# Single-residue swaps in a minibinder against an Aeribacillus CBS domain-containing protein

The target was a CBS domain-containing protein from Aeribacillus.

Target sequence: MKKVKEIMSTNCIFCTPLENVFEAAVKMKESNADAVLIVENDQLAGIITDRDLVTKGIAEKRPGSTKITDVMNGDVVTITPDASAEDAAEMLAAHHIHHLPVVEDGKVVGIITERCFT

Starting binder sequence: MSLSALFELAIKEGKIIKQPVPRGLIIKVRYLKSIEEFLVILQDEEGDPKAELTINLSGNVLKAYYNIDGENREISPKQGEKVKKMVENLANQ

Structure prediction before any mutation:
């Protein structure tokens, strides 16, 4: 049985809470990524997806200077690297999410998406 | 560095240019090549926005937001020209 650390992506992109939604969008564009992890003091503070930028940003006519913490999801579901890949798949489905940060000792070490299960 | 110099640098490097300025503020500038406009953001060190300007290559403000009573609200381009002057003064010192 494969573990999360064996299938996860380590190509994570980050913002701090001092950045804005425009900066997050630029990082998504430049990295061809659909999510950004918000880290403060080396700890995961939240996640923002391209869907969040659409539904919480553009759809509400918020300017690019909007503080990232006003748009992000702060209650982030995470998994450990020693968990099973099956547990990760179940968590994605159960929580209706497409991005599952992998955290060890409070620090982000990777991210799980559906692409990791092919 | 002056705002015009920040614009030149943003075009040249194709990145967001960040400049700390007095009173704990930061100017962030990006050139949007596809529409030939600059996005200028003024924020404090806590990440709270104070102003946002969209400026064309001729230096005219096309769209502006300004913080009023803790809320970053859209203002007229004419009022935005006053905000642009404030940002220019901050950039110069």
């Amino acid at each position: 049985m494969k573990k999360v650390k064996e299938i996860m992506s380590t190509n994570c992109i980050f913002c701090t809470p001092l950045e804005n939604v425009f900066e997050a969008a630029v990082k998504m564009k430049e990295s061809n990524a659909d999510a950004v992890l918000i880290v403060e003091n080396d700890q995961l503070a939240g996640i923002i997806t391209d869907r969040d930028l659409v539904t919480k940003g553009i759809a509400e006519k918020r300017p690019g200077s909007t503080k990232i913490t006003d748009v992000m999801n702060g209650d982030v579901v995470t998994i450990t690297p020693d968990a099973s890949a099956e547990d990760a798949a179940e968590m994605l489905a159960a929580h209706h999410i497409h991005h599952l940060p992998v955290v060890e000792d409070g620090k982000v070490v990777g991210i799980i998406t559906e692409r990791c299960f092919t | 560095m002056s705002l015009s110099a920040l614009f030149e640098l943003a075009i040249k490097e194709g990145k967001i240019i960040k400049q700390p300025v007095p009173r704990g503020l930061i100017i962030k500038v990006r050139y949007l090549k596809s529409i030939e406009e600059f996005l200028v953001i003024l924020q404090d060190e806590e990440g709270d926005p104070k102003a946002e300007l969209t400026i064309n290559l001729s230096g005219n403000v096309l769209k502006a937001y300004y913080n009023i009573d803790g809320e970053n609200r859209e203002i007229s381009p004419k009022q935005g020209e006053k905000v642009k002057k404030m940002v220019e003064n901050l950039a110069n010192q």

All structures were computed, and every statement about binding was inferred from them rather than measured.

## 1. Ile41Leu

The starting binder served as the parent sequence, and its Ile41, on strand 3, lay against target Ser65. Swapping it for leucine was predicted to weaken binding severely, and the mutant was dropped. It could not be placed reliably on the target. Since the two side chains are equal in size, the branching of isoleucine probably mattered for the fit.

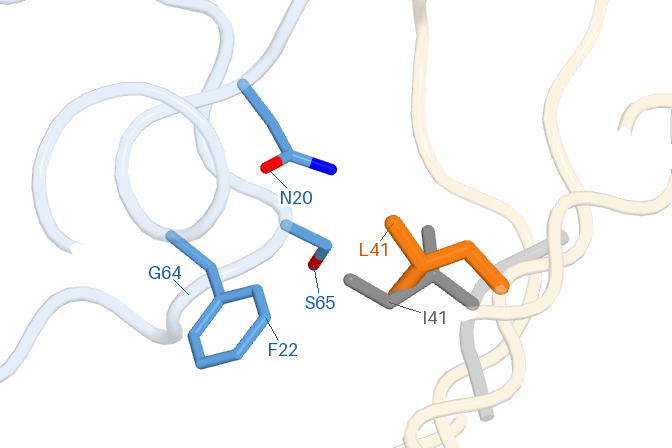
Ile41Leu is shown with the old side chain in gray, the new one in orange, and target Asn20, Phe22, Gly64 and Ser65 in blue. Here and below, any dashes link polar atoms that lie close in one sampled model; only those that persist from model to model count as bonds in the text.

## 2. Glu52Lys

Lysine replaced binder Glu52 on strand 4, which rested against target Ser65 and hydrogen-bonded to its side chain and to the backbone of Gly64 and Ser65. Predicted affinity decreased sharply, so glutamate stayed. No dependable binding mode emerged, plausibly because lysine cannot accept hydrogen bonds from this target loop as a carboxylate can.

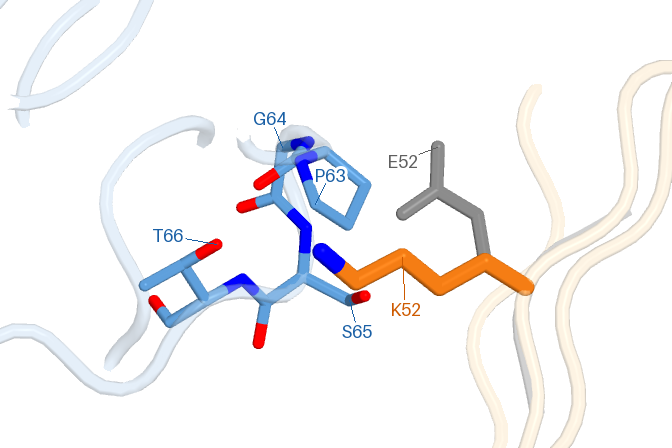
The Glu52Lys mutant is laid onto the parent's pose, beside target Pro63, Gly64, Ser65 and Thr66.

## 3. Pro49Ser

Pro49, a binder loop residue in contact with target Ser65, was changed to serine. The result was a large predicted loss, and the swap was discarded. The mutant's position on the target was uncertain. Proline restricts the backbone, so its removal may have loosened the loop whose Glu46 and Asp48 held target Lys67.

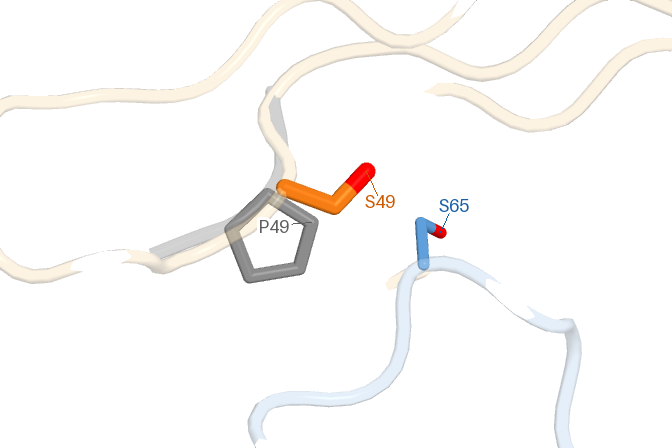
The Pro49Ser mutant is superimposed on the parent's pose, next to target Ser65.

## 4. Asn72Met

On binder strand 6, Asn72 hydrogen-bonded to target Ser65 and was swapped for methionine. This mutant was expected to be a stronger binder and became the parent sequence. Met72 only grazed target Pro63 and Ser65. A flexible nonpolar side chain may have suited the proline ring nearby, although such light contact did not fully explain the result.

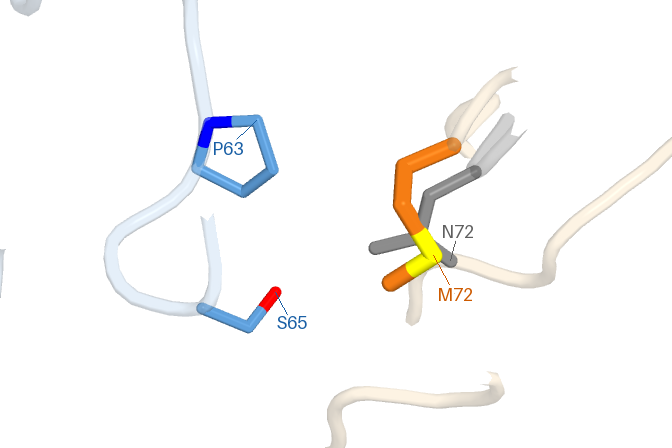
Asn72Met is shown with target Pro63 and Ser65.

## 5. Leu39Val

Binder Leu39, on strand 3, sat against target Phe22 and was shortened to valine. The swap was predicted to be neutral and was not adopted. Val39 still reached Phe22, while binder Lys18 gained a salt bridge to target Glu19 and binder Arg30 gained contact with target Val26. These additions brought no evident net benefit.

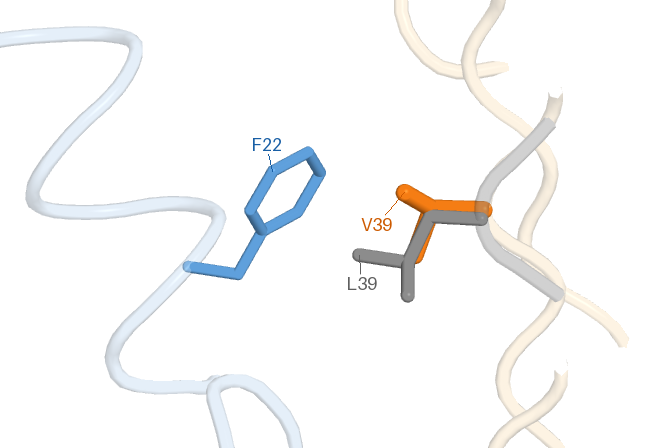
Leu39Val is shown beside target Phe22.

## 6. Arg30Lys

Lysine took the place of binder Arg30 on strand 2, which touched target Phe22 and formed a salt bridge with target Glu30. Predicted affinity increased, and the swap joined Met72 in the parent sequence. Lys30 kept the Phe22 contact without the salt bridge, suggesting that this charge pair was dispensable. The slimmer side chain may have fitted more easily beside the aromatic ring.

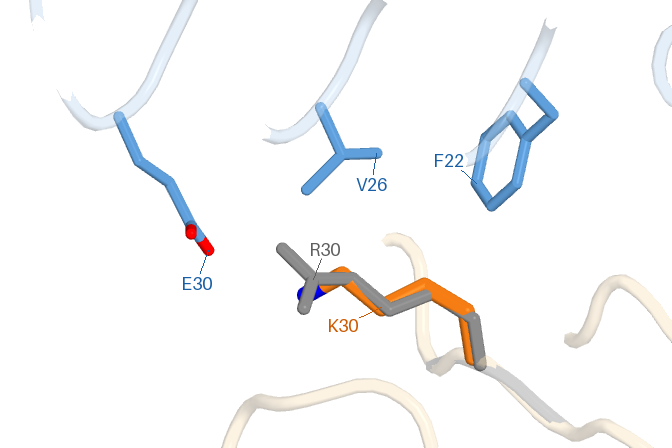
Arg30Lys is shown with target Phe22, Val26 and Glu30.

## 7. Ile16Lys

Ile16, in a binder loop, made nonpolar contact with target Phe22 and Glu23. Its replacement by lysine was predicted to be strongly deleterious and was rejected. Lys16 no longer lay against Phe22. It formed a salt bridge with Glu23, but binder Lys18 lost its own bridge to that residue. The mutant thus seemed to give up hydrophobic contact merely to exchange one charge pair for another.

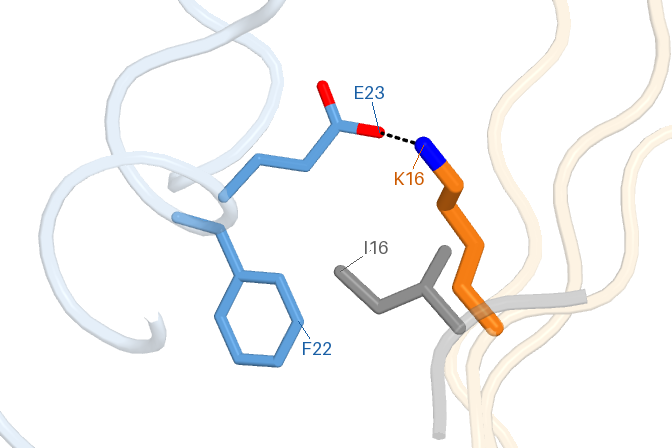
Ile16Lys is shown near target Phe22 and Glu23.

## 8. Ile27Leu

Binder Ile27, on strand 2, had no consistent contact with the target and was changed to leucine. Predicted affinity was essentially unchanged, and the parent sequence was retained. Leu27 did not engage the target either, which probably explained why this conservative swap was tolerated here but not at position 41.

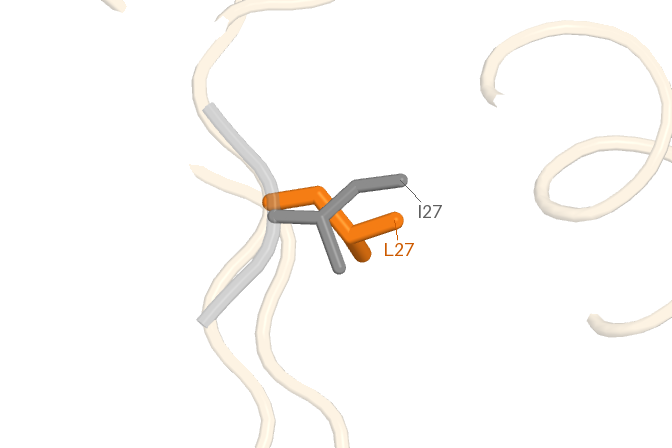
Ile27Leu is shown with no target residue close enough to be drawn.

## 9. Tyr65Leu

This mutant carried leucine in place of binder Tyr65, which leaned on target Pro63 from strand 5. It was expected to bind about as well as the parent sequence and was not taken further. Leu65 preserved the Pro63 contact, although binder Glu52 lost its hydrogen bond to the backbone of target Gly64. Covering Pro63 apparently did not require an aromatic ring.

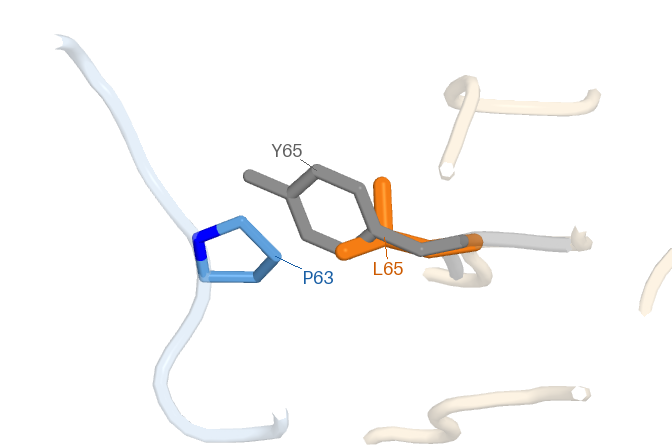
Tyr65Leu is shown next to target Pro63.

## 10. Pro49Tyr

Tyrosine was introduced at binder Pro49, the loop residue resting on target Ser65. The mutant was expected to be a far weaker binder, so proline remained. Its modelled placement was too uncertain to assign contacts. Like serine, tyrosine lacks the ring that constrains the backbone, and its bulk evidently offered no compensation.

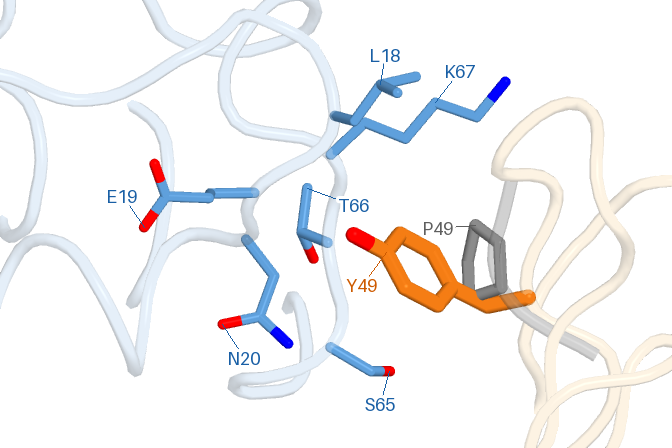
Pro49Tyr is shown among target Leu18, Glu19, Asn20, Ser65, Thr66 and Lys67.

## 11. Gly47Glu

Gly47, in the same binder loop, made only glancing contact with target Leu18 and Lys67. Swapping it for glutamate produced a large predicted loss, and the parent sequence stood. No well-defined complex was obtained. The loop may have needed a backbone conformation that favors glycine, or there may have been little room for a side chain.

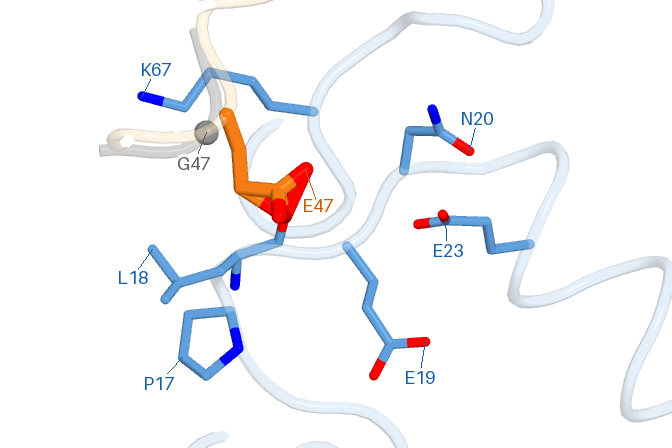
Gly47Glu is shown with target Pro17, Leu18, Glu19, Asn20, Glu23 and Lys67.

## 12. Pro77Val

Valine replaced Pro77, a residue of binder helix 2 that made no lasting contact with the target. There was neither a predicted gain nor a loss, and the swap was left out. Val77 likewise stayed clear of the target, consistent with a position that contributed little to the interface.

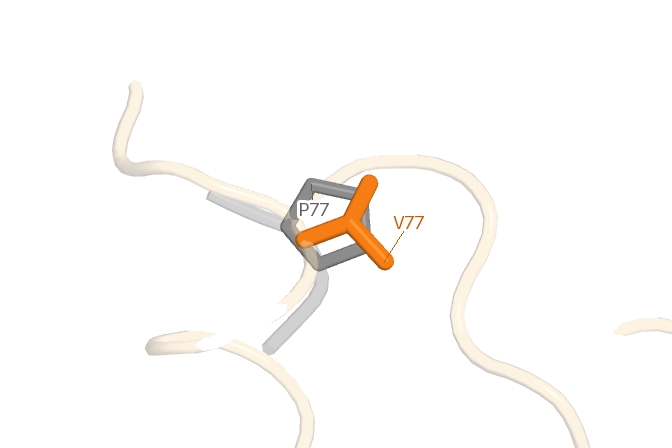
Pro77Val is shown without target residues, none being near enough to draw.

## 13. Leu39Val

Binder Leu39, still against target Phe22, was again changed to valine, now in a parent sequence carrying Lys30. The swap was predicted to be beneficial and was carried forward. Val39 maintained contact with Phe22, while binder Ile41 also reached that ring and binder Ile16 met target Val26.

The smaller side chain may have let its neighbors settle closer to the target helix. Only Arg30Lys distinguished this mutant from mutant 5, so the benefit of valine appeared to depend on the residue at position 30, which also bordered Phe22.

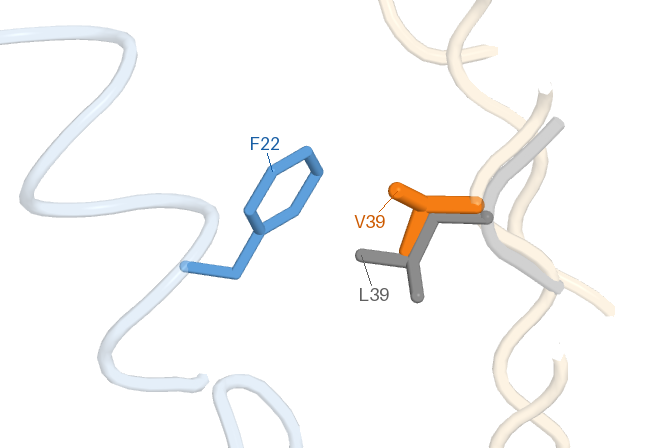
Leu39Val is shown together with target Phe22.

## 14. Leu32Lys

Leu32, on binder strand 2, also adjoined target Phe22 and was swapped for lysine. Predicted affinity decreased markedly, and leucine was kept. Lys32 made no sustained contact with the target. A charged side chain probably removed part of the nonpolar cover around Phe22, even though lysine had suited position 30.

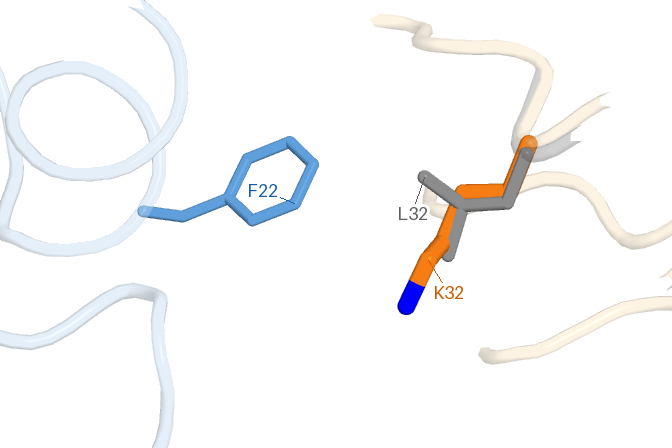
Leu32Lys is shown near target Phe22.

## 15. Pro49Ile

Binder Pro49, in its loop against target Ser65, was replaced by isoleucine. This was predicted to weaken binding greatly, and the mutant was set aside. It had no reliable orientation on the target. With small polar, aromatic and aliphatic replacements all faring poorly, the particular shape and rigidity of proline seemed the likeliest requirement.

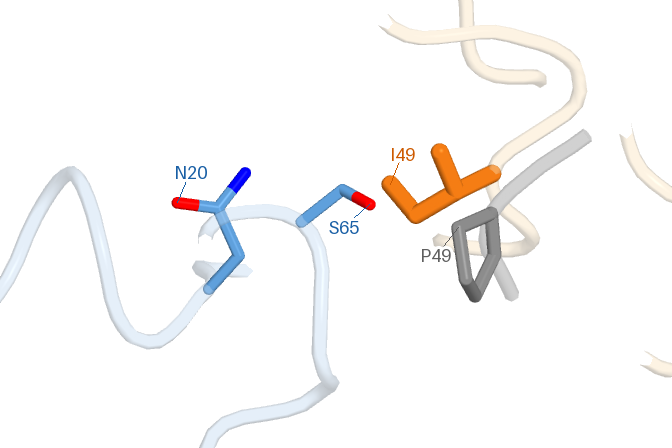
Pro49Ile is shown with target Asn20 and Ser65.

## 16. Gly47Lys

Lysine was placed at binder Gly47, the loop residue that brushed target Leu18 and Lys67. The swap was predicted to be highly deleterious and was not kept. Lys47 lay against Leu18, but the backbone of binder Glu46 lost its hydrogen bond to target Lys67. Because both charges were disfavored here, distortion of the loop was a likelier cause than electrostatics alone.

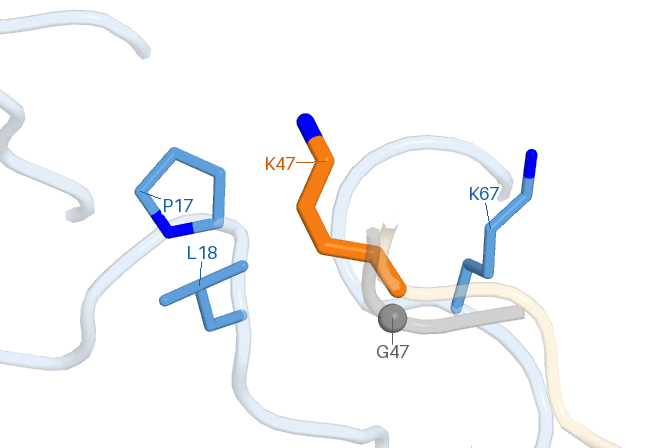
Gly47Lys is shown beside target Pro17, Leu18 and Lys67.

## 17. Glu46Asp

Binder Glu46, whose backbone hydrogen-bonded to target Lys67 from the same loop, was shortened to aspartate. The swap was predicted to be neutral, leaving the parent sequence unchanged. Asp46 made the same bond, presumably because a backbone interaction depended little on side-chain length.

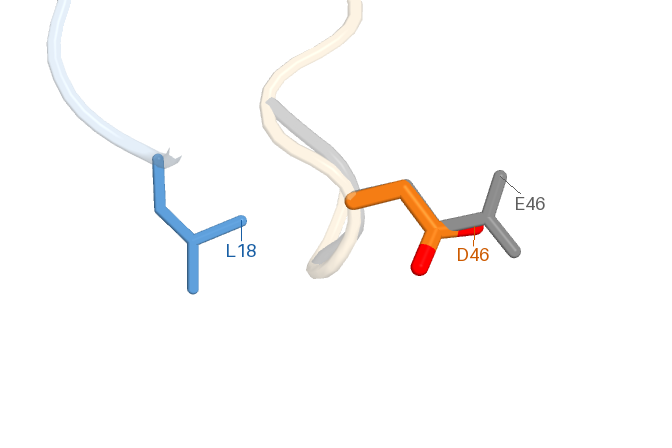
Glu46Asp is shown with target Leu18.

## Final design and the preferences of the target

The best design combined Arg30Lys, Leu39Val and Asn72Met. It was expected to be a far stronger binder than the starting sequence, and its interface was modelled with confidence.

Final binder sequence: MSLSALFELAIKEGKIIKQPVPRGLIIKVKYLKSIEEFVVILQDEEGDPKAELTINLSGNVLKAYYNIDGEMREISPKQGEKVKKMVENLANQ

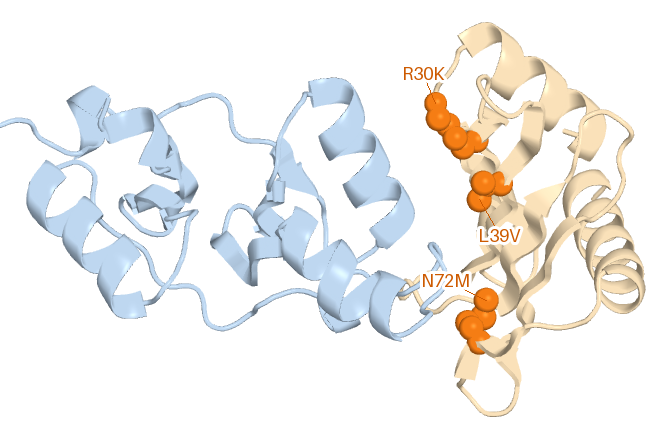
The final complex is shown with the target in pale blue, the binder in pale orange, and side chains that differ from the start as orange spheres.

At the target helix, the predictions favored close nonpolar contact. Target Phe22 was surrounded by binder Lys30, Leu32, Val39 and Ile41, while binder Ile16 lay against target Glu23 and Val26. Lysine was preferred to arginine at position 30, and valine was preferred to leucine at position 39 only once that lysine was present. Binder Lys18 and Lys28 supplied salt bridges to target Glu23, although neither was varied.

At the target loop from Pro63 to Lys67, the predictions favored a hydrogen-bond acceptor, binder Glu52, facing Gly64 and Ser65. Target Pro63 was suited by largely nonpolar partners, namely binder Met72 and either tyrosine or leucine at position 65. Binder Gly47 and Pro49 appeared to shape the loop that presented Asp48 and the backbone of residue 46 to target Lys67. Nearby, binder Lys28 and Gln43 hydrogen-bonded to the backbone of target Leu18, but the importance of these bonds was not tested.

The predictions argued against lysine at the hydrophobic binder positions 16 and 32, charge reversal at Glu52, replacement of Gly47 or Pro49, and even the conservative change of Ile41 to leucine. Overall, they favored a snug fit and preserved loop geometry over additional salt bridges.